# Reshaping a minibinder against a Rotaria ADP-ribosyltransferase

The surface this binder covers is built mostly from beta strands, rich in hydrophobic side chains and bordered by charged residues, loops and short stretches of helix. It belongs to an NAD(P)(+)–arginine ADP-ribosyltransferase from an unclassified Rotaria, and the sequence used may be just one domain of it. The starting minibinder, 93 residues long, lays a strand between two target strands and rests helices alongside.

Target sequence: MNRFGDIEASFNELPPVYGYHAEKLVSLEKALEPIESQIDELPRFINIAKRDAHFPSEHGLTHDQSAAVYIYTMEWSDTTLYRVLNKALRSKNRLALKVWFPYLKLFDTALNKLPTVKDVVWRGVPLDIGKHFIKNQIFTWWSINSCSSSVKIIESFIGNNKNATFFLIEAVKGKNISGYTEYKNEDEIILRMGSQFRVKSDVLKQSNGPIL

Starting design: RRRRRRRRLTREERRELLDRMERILDKLSGRFNALKQLIRFLRRRADDDDEEDDDYLEFLLAFFNDYEDDRDRDDDRDYNLVFIYQFPPKRRR

Computed backbone of the complex, before any changes:
Amino acid sequence: MNRFGDIEASFNELPPVYGYHAEKLVSLEKALEPIESQIDELPRFINIAKRDAHFPSEHGLTHDQSAAVYIYTMEWSDTTLYRVLNKALRSKNRLALKVWFPYLKLFDTALNKLPTVKDVVWRGVPLDIGKHFIKNQIFTWWSINSCSSSVKIIESFIGNNKNATFFLIEAVKGKNISGYTEYKNEDEIILRMGSQFRVKSDVLKQSNGPIL
Amino acid sequence: RRRRRRRRLTREERRELLDRMERILDKLSGRFNALKQLIRFLRRRADDDDEEDDDYLEFLLAFFNDYEDDRDRDDDRDYNLVFIYQFPPKRRR
């Protein structure tokens, strides 16, 4: 499972995360030092992210800011950065987020410089989580949300899996991080942590026949 | 809330429906580029009789039905809208 399918299916009501706004911008290495024990080989992948991140930036990102976006998109183990971070963001233990604040400051600062899009984006997971959603329900995703504007990316992820749930999202303030990711062809759009959603249709179940 | 059983569309009927959907989206001021990409993808595959593509087409039909009926789309809103589909297993038949 990759970050496009890292989807929050619980509807916990959590306090918003604001404390990182007060952090000073530091290097990526310094921002992630407190996290090192939670993520396998983190120093190695920080070095790779700084080597391979897009820089100089057309959008004015610093090298550390560009690398902060890049490392978020990397996959290297069961404890890769986005998995550990998003699990923490979904947790009721909001004090555990304090160690992430320097990194979140870098990441949020990078996102603020990247293009904002109002467009339709896709996510999908090879699980039946559609049963948790009701038409007109309002819900919040507390983690960082990776979406794609490319249907091919989502199709390849869903593949041959049986009970897939597909999300088509009319985003109001998506952040286009294309060009700053490990794979340029993913057309990734980030919806920020704490994004709010309204379900606009009944969940469509499998039909017994073709579409009219 | 009851769904009528739907007859299977011919390849020509699917193509014509996808063409109509694309024309509607072209009039919506350049929004929905991801939906246009999906429609164009399905058009290129129109000669394949793939049941998975029928699921994508049903997804698009549900979107257009809800969009035409929904009058609360507000450009100043601060929340996202989401449409959720549970796709069937492959090789169901």
């Amino acid at each position: 499972m990759n970050r496009f399918g890292d989807i929050e299916a619980s509807f916990n009501e959590l306090p918003p995360v604001y404390g990182y706004h007060a952090e000073k911008l530091v290097s990526l290495e310094k921002a992630l030092e407190p996290i090192e024990s939670q993520i396998d080989e983190l120093p190695r992948f920080i070095n790779i992210a700084k080597r391979d991140a897009h820089f100089p930036s057309e959008h004015g990102l610093t090298h550390d800011q560009s690398a902060a976006v890049y490392i978020y998109t990397m996959e290297w183990s069961d404890t890769t950065l986005y998995r550990v971070l998003n699990k923490a963001l979904r947790s009721k233990n909001r004090l555990a987020l304090k160690v992430w604040f320097p990194y979140l400051k870098l990441f949020d600062t990078a996102l603020n410089k990247l293009p904002t899009v109002k467009d339709v984006v896709w996510r999908g997971v090879p699980l039946d989580i559609g049963k948790h959603f009701i038409k007109n329900q309002i819900f919040t995703w507390w983690s960082i949300n990776s979406c794609s504007s490319s249907v091919k990316i989502i199709e390849s992820f869903i593949g041959n899996n049986k009970n897939a749930t597909f999300f088509l999202i009319e985003a109001v303030k998506g952040k286009n991080i294309s060009g700053y990711t490990e794979y340029k062809n993913e057309d990734e759009i980030i919806l920020r942590m704490g994004s709010q959603f309204r379900v606009k249709s009944d969940v469509l179940k499998q039909s017994n026949g073709p579409i009219l | 809330r009851r769904r009528r059983r739907r007859r299977r569309l011919t390849r020509e009927e699917r193509r014509e429906l996808l063409d109509r959907m694309e024309r509607i989206l072209d009039k919506l001021s350049g929004r929905f580029n991801a939906l246009k990409q999906l429609i164009r993808f399905l058009r290129r595959r129109a000669d394949d009789d793939d049941e998975e593509d029928d699921d994508y087409l049903e997804f698009l039909l549900a979107f257009f039905n809800d969009y035409e009926d929904d009058r609360d789309r507000d450009d100043d809103r601060d929340y996202n809208l989401v449409f959720i589909y549970q796709f069937p297993p492959k090789r169901r038949r």

All structures and binding outcomes here are computational predictions, not measurements. In each step, a script mutates the incumbent, the best design so far, and the mutations carry forward only if the design improves. Residue numbers up to 93 refer to the binder, and those above 100 to the target.

## Step 1: R6K/D74N/I84L

The binder's Ile84, on the strand, sits against the target's Phe133, Phe167, Val199 and Val203. In the loops, Arg6 grazes the target's C-terminus and Asp74 has no stable partner.

Predicted affinity is essentially unchanged. The binder shifts, and Leu84 keeps those neighbors except Val199, suggesting that the pocket accepts another aliphatic shape.

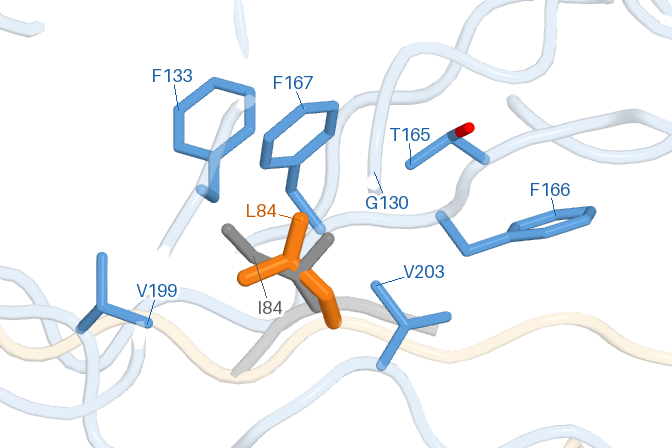
I84L near Phe133, Phe167 and Val203, with the old side chain in gray, the new one in orange and target residues in blue. These views use one predicted model apiece and draw its polar contacts as dashes; the description keeps to bonds found in a majority of the models.

## Step 2: R77E/I84V/P88R

Arg77 forms a salt bridge with Glu170, Ile84 occupies its hydrophobic pocket, and Pro88 leans on Gln206.

The set is predicted to be tolerated. Glu77 loses the bridge, Arg88 makes one with Asp128, and Val84 still reaches Phe133, Phe167 and Val203. Gains and losses may cancel.

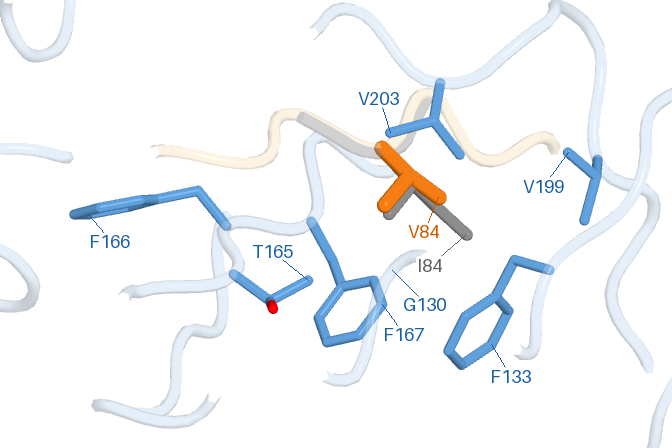
I84V among the target's Phe133, Phe167, Val199 and Val203.

## Step 3: A34K/L35Y/F59L

Ala34 and Leu35 in the second helix and Phe59 in the third all touch the target's Trp122, and the latter two also meet Leu168.

This variant is expected to bind about as well as the incumbent. Lys34 hydrogen-bonds to the Ser149 backbone and Tyr35 to Glu170, while Leu59 moves to Leu204 and Ile211. The helices seem able to settle in more than one way.

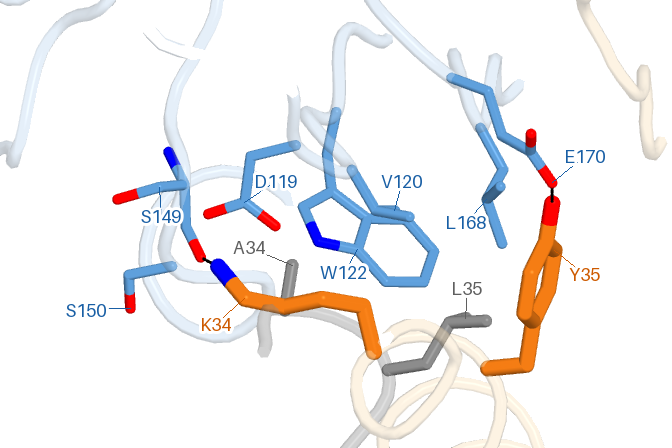
A34K and L35Y beside the target's Val120, Trp122, Ser149 and Glu170.

## Step 4: A34Q/D70E/I84E

Ala34 rests on Val120, Trp122 and Ser149, the loop residue Asp70 pairs with Lys200, and Ile84 lies among phenylalanines and valines.

Predicted affinity decreases, and the binder cannot be placed reliably. Burying a charge at position 84 is the likeliest cause, though the mutations are not tested separately.

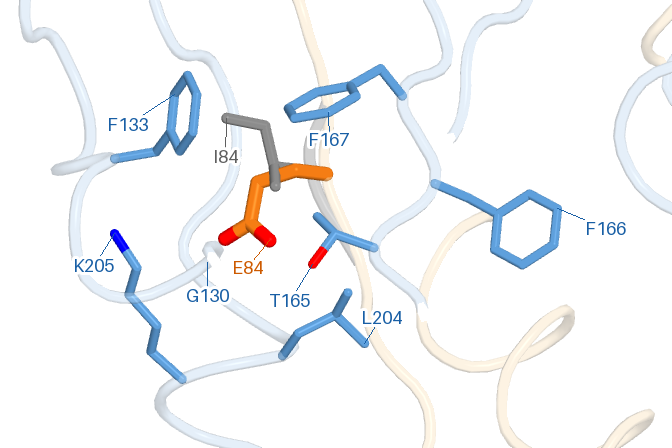
I84E with the target's Phe133, Phe166 and Phe167.

## Step 5: I84P/Q86D/P88A

Ile84 and Gln86 both make backbone hydrogen bonds with Leu204. Gln86 also bonds to Ala164 and Thr165, and Pro88 touches Gln206.

The combination is predicted to be damaging, and no dependable complex emerges. Proline has no backbone NH, so at position 84 it may break the strand pairing. Asp86 might also be repelled by the nearby Asp128.

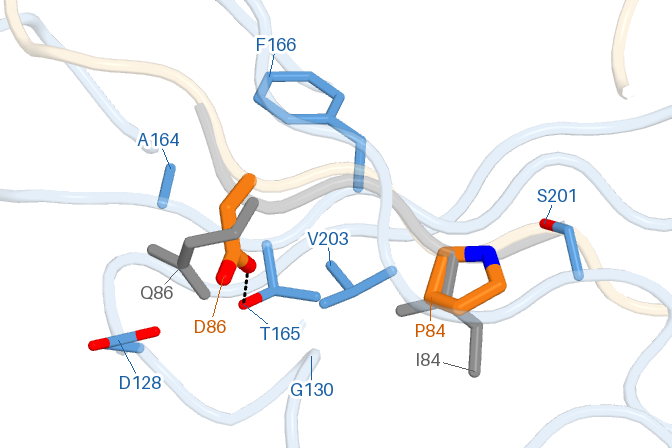
Q86D and I84P near the target's Asp128, Thr165 and Val203.

## Step 6: F59Y/L81W/F87W

Phe59 contacts Trp122, Phe166 and Leu168. On the strand, Leu81 lies against Glu170 and Lys200, and Phe87 against Phe166.

Predicted affinity holds steady. Both tryptophans preserve the backbone pairing, with Trp81 lying along Arg198 and Lys200, so these sites apparently have room for larger rings. Tyr59 leaves its patch as the binder shifts.

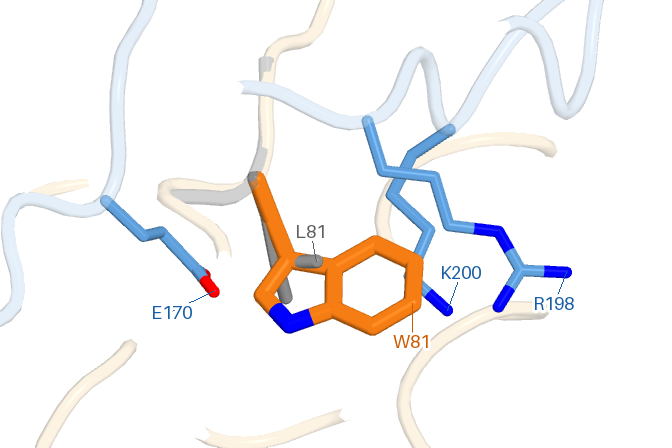
L81W beside the target's Glu170, Arg198 and Lys200.

## Step 7: L17V/Y85P

Leu17, in the first helix, has no lasting contact with the target. Tyr85 pairs its backbone with Phe166 and touches Leu204.

The result is expected to be a weaker binder, and its position on the target is uncertain. Pro85 removes both an aromatic ring and a backbone hydrogen-bond donor, and either loss could matter.

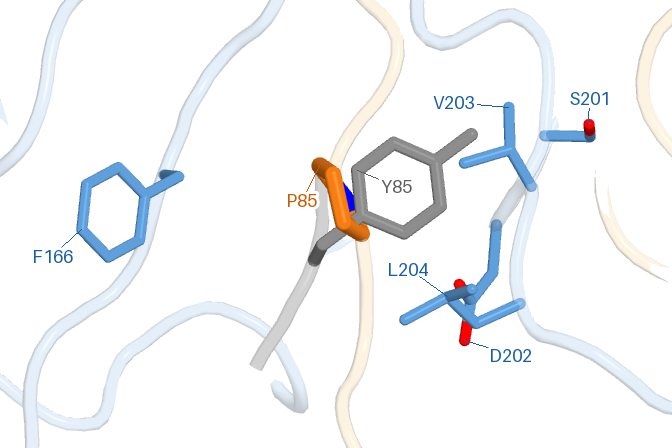
Y85P near the target's Phe166, Val203 and Leu204.

## Step 8: Q37N

Gln37, in the second helix, only brushes Ser149, Ser150 and Val151.

Shortening it is predicted to be tolerated. Asn37 loses even that light contact, which presumably contributes little.

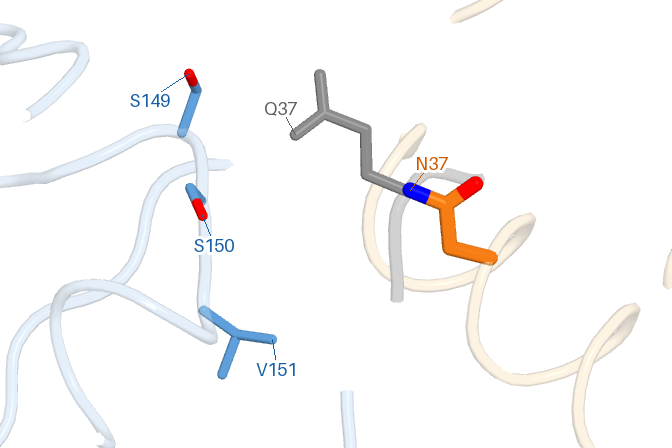
Q37N with the target's Ser149, Ser150 and Val151.

## Step 9: L35D

Leu35 makes hydrophobic contact with Trp122 and Leu168.

There is little change in predicted affinity. Asp35 does not engage the target, but the binder's Leu38 now reaches Leu168 and may compensate.

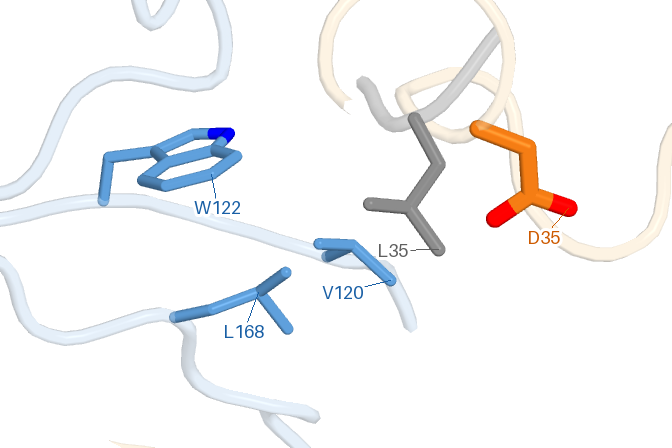
L35D near the target's Val120, Trp122 and Leu168.

## Step 10: F32M/D55F/F87N

The loop residue Phe32 touches Val120 and Glu170 and bonds through its backbone to Asp119. Asp55, in the third helix, has no regular partner, and Phe87 lies on Phe166.

The mutations are predicted to be tolerated, leaving the starting design as the incumbent. Met32 disengages, while Phe55 finds Lys205 and Gln206. Asn87 loses Phe166 but keeps the backbone bond to Ala164, which may matter more than the ring.

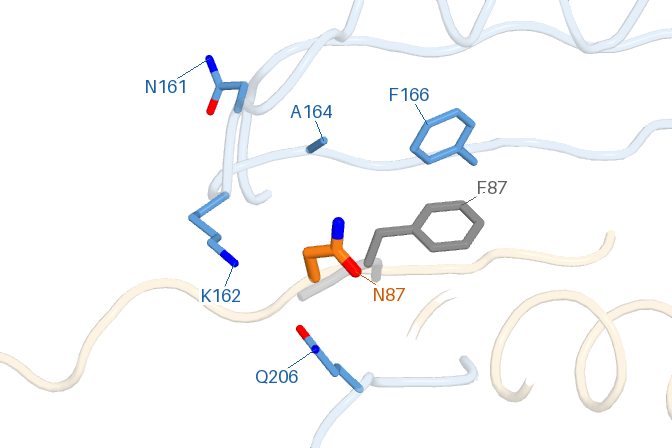
F87N beside the target's Lys162, Ala164 and Phe166.

## Step 11: I84V/Q86P

Ile84 fills the pocket at Phe133 and Phe167, while Gln86 touches Asp128 and hydrogen-bonds to Ala164 and Thr165. Both pair with the Leu204 backbone.

Predicted affinity increases, and this design becomes the incumbent. The pairing with Leu204 disappears, but Val84 stays in the pocket and gains a backbone bond to Ser201, and Pro86 rests on Val203. The binder shifts, bringing its Tyr56 onto Val151 and Lys152. Val84 brings no gain in the setting of step 2, so the proline or the combination may be responsible.

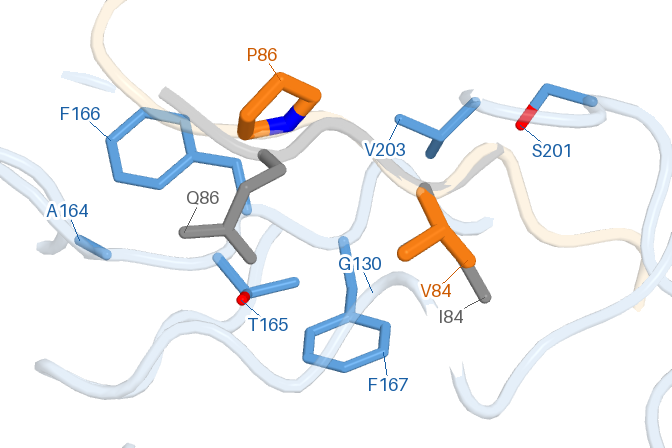
I84V and Q86P with the target's Phe167, Ser201 and Val203.

## Step 12: Y79F/Y85L

Tyr79, just before the strand, lies against Gln196 and Arg198. Tyr85 pairs with the Phe166 backbone.

Together the changes are predicted to be damaging, with no trustworthy bound structure. Leucine can still make backbone bonds, so this result and step 7 hint that the Tyr85 side chain matters. Losing the Tyr79 hydroxyl could also contribute.

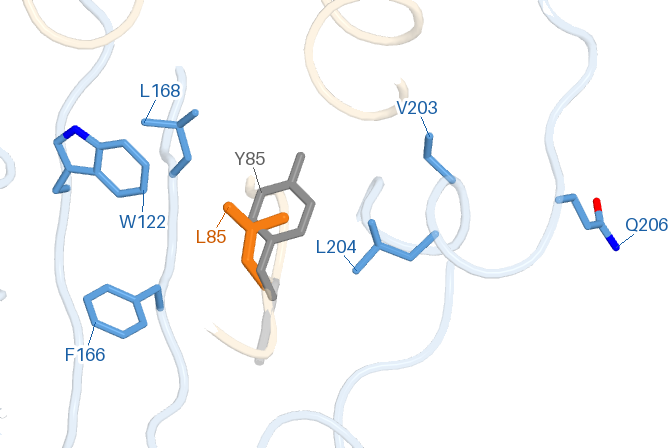
Y85L near the target's Trp122, Phe166 and Leu168.

## Step 13: V82I

Val82 points into a pocket formed by Phe139, Phe167, Ile169, Phe197 and Val199, while its backbone pairs with Arg198 and Lys200.

The mutant is expected to be a stronger binder and takes over as the incumbent. Ile82 keeps all those contacts and also reaches Trp141. Its extra carbon probably fills spare room, while retaining the beta branching that suits a strand. With no other mutation present, the credit is clear.

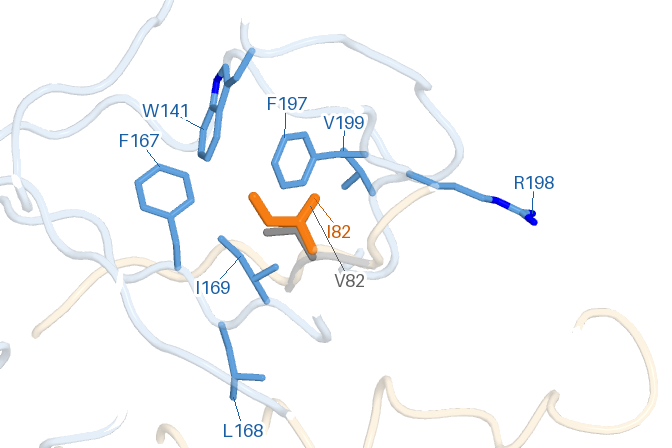
V82I among the target's Trp141, Phe167, Ile169 and Phe197.

## Step 14: R77E/L81H/P86L

In the incumbent, Arg77 touches Val172, Leu81 lies against Glu170 and Lys200, and Pro86 skims Ala164.

Predicted affinity decreases sharply. The binder shifts: His81 hydrogen-bonds to Glu170 and Leu86 pairs with Leu204 and Gln206, but the binder's Arg31 and Asn33 let go of Asp119. That loss may outweigh the new bonds, although the contacts single out no one mutation.

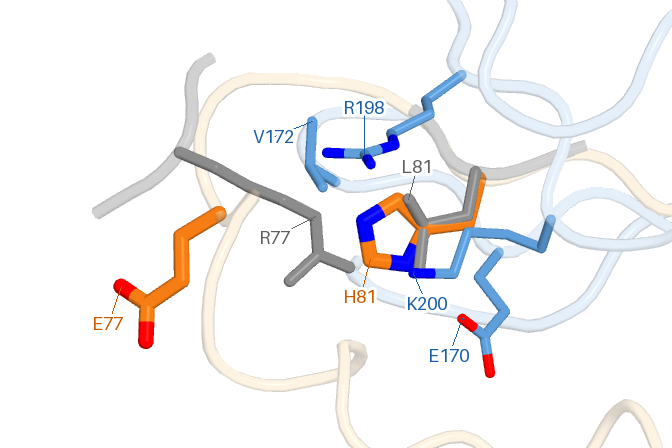
L81H and R77E beside the target's Glu170, Val172 and Lys200.

## Step 15: L38Q/D75R

Leu38, in the second helix, covers Trp122 and Val151. The loop residue Asp75 has only a glancing contact with Lys118.

This pair is predicted to be highly damaging. Neither new side chain holds on to the target, and Leu35 slips off Val120. A polar glutamine probably suits the hydrophobic patch poorly, and Arg75 may be repelled by Lys118.

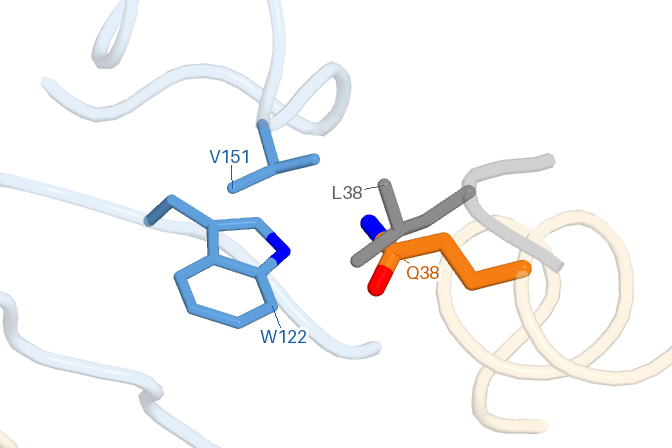
L38Q with the target's Trp122 and Val151.

## Step 16: A34S/Y67D/F83L

Ala34 touches Ser149, and Tyr67, in the third helix, just reaches Glu170. Phe83 lies on Leu168 and Lys200 and pairs with the Leu168 backbone.

The variant is expected to be a much weaker binder. Yet Ser34 bonds to the Val120 backbone, Asp67 forms a salt bridge with Lys135, and Leu83 keeps the same partners. These contacts do not explain the drop, though losing two aromatic rings might loosen the packing.

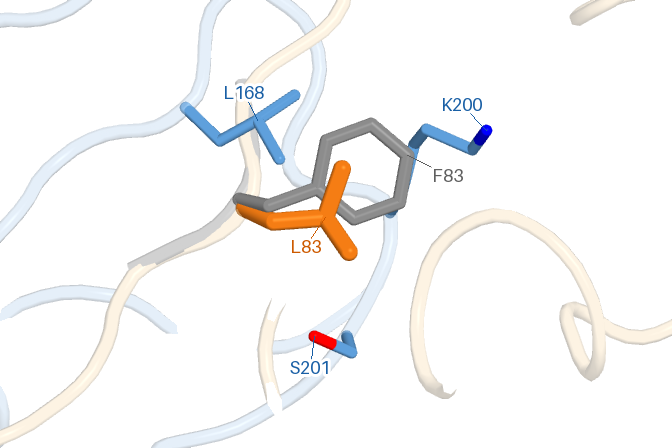
F83L near the target's Leu168, Lys200 and Ser201.

## Step 17: L17F/L81N

Leu17 now touches the target's terminal Leu212, and Leu81 lies alongside Glu170 and Lys200.

Predicted affinity decreases. Phe17 loses its contact, while Asn81 adds a hydrogen bond to Glu170. Alongside steps 6 and 14, this suggests that position 81 prefers a large, mostly nonpolar side chain, though it is never mutated alone.

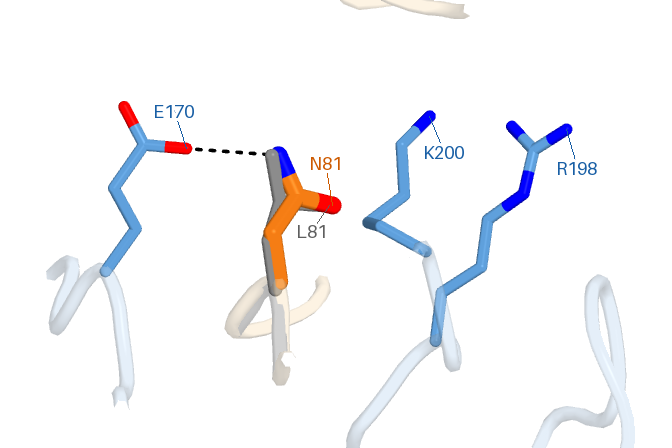
L81N beside the target's Glu170, Arg198 and Lys200.

## Step 18: N33P/A34S/Y56I

At the start of the second helix, Asn33 hydrogen-bonds to Asp119 and Ala34 touches Ser149. Tyr56, in the third helix, leans on Glu155.

The set is predicted to be strongly advantageous and gives a new incumbent. Pro33 rests on Asp119, while Ser34 bonds to it through both backbone and side chain and also bonds to the Val120 backbone. Ile56 finds a nonpolar partner in Val151. Proline suits a helix's first turn and may position the serine, but A34S also appears in step 16, and no single mutation can take the credit.

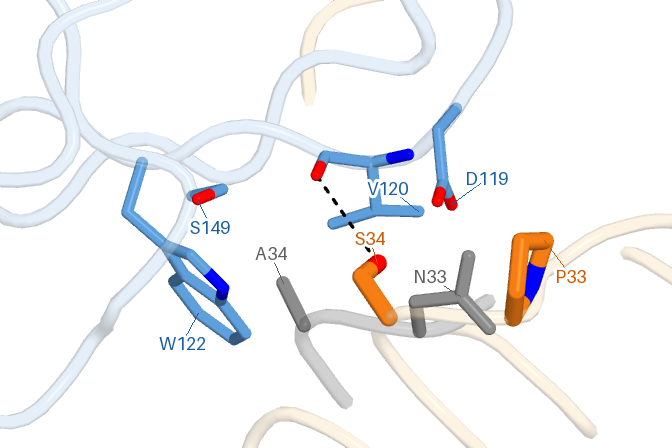
A34S and N33P with the target's Asp119, Val120, Trp122 and Ser149.

## What this target wants from a binder

The best design overall carries N33P/A34S/Y56I/V82I/I84V/Q86P, from steps 11, 13 and 18. It is expected to be a much stronger binder than the starting design, and its interface is predicted with confidence.

Final design: RRRRRRRRLTREERRELLDRMERILDKLSGRFPSLKQLIRFLRRRADDDDEEDDDILEFLLAFFNDYEDDRDRDDDRDYNLIFVYPFPPKRRR

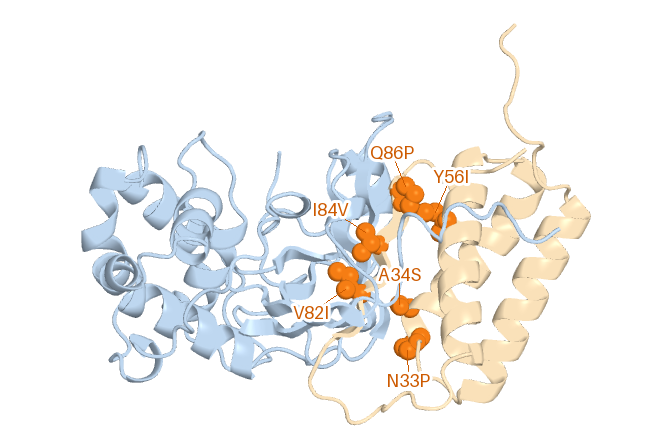
The final complex, with the target in pale blue, the binder in pale orange and side chains that differ from the start as orange spheres.

The predictions favor an interface built around binder residues 80 to 87, whose backbone pairs with the target's Ala164 to Glu170 on one side and Gln196 to Lys200 on the other. The pocket-facing positions call for aliphatic side chains: isoleucine over valine at 82, and valine, isoleucine or leucine at 84. Less certainly, they favor leucine or tryptophan at 81, phenylalanine at 83 and tyrosine at 85, with proline at 86 alongside Val84.

On the helices, the favored arrangement places Pro33 and Ser34 against Asp119, with nonpolar residues at 38, 56 and 59 over Val151, Trp122 and Phe166. Positions 35, 37, 59 and 87 appear forgiving, at least in the starting design.

Predicted affinity falls in designs with a charge at 84, proline at 84 or 85, leucine at 83, 85 or 86, or a polar replacement at 38 or 81. Each of these comes with other mutations, so they are suspects to avoid rather than proven causes. Extra hydrogen bonds and salt bridges are an unreliable guide, since several designs gain them and are still predicted to bind more weakly.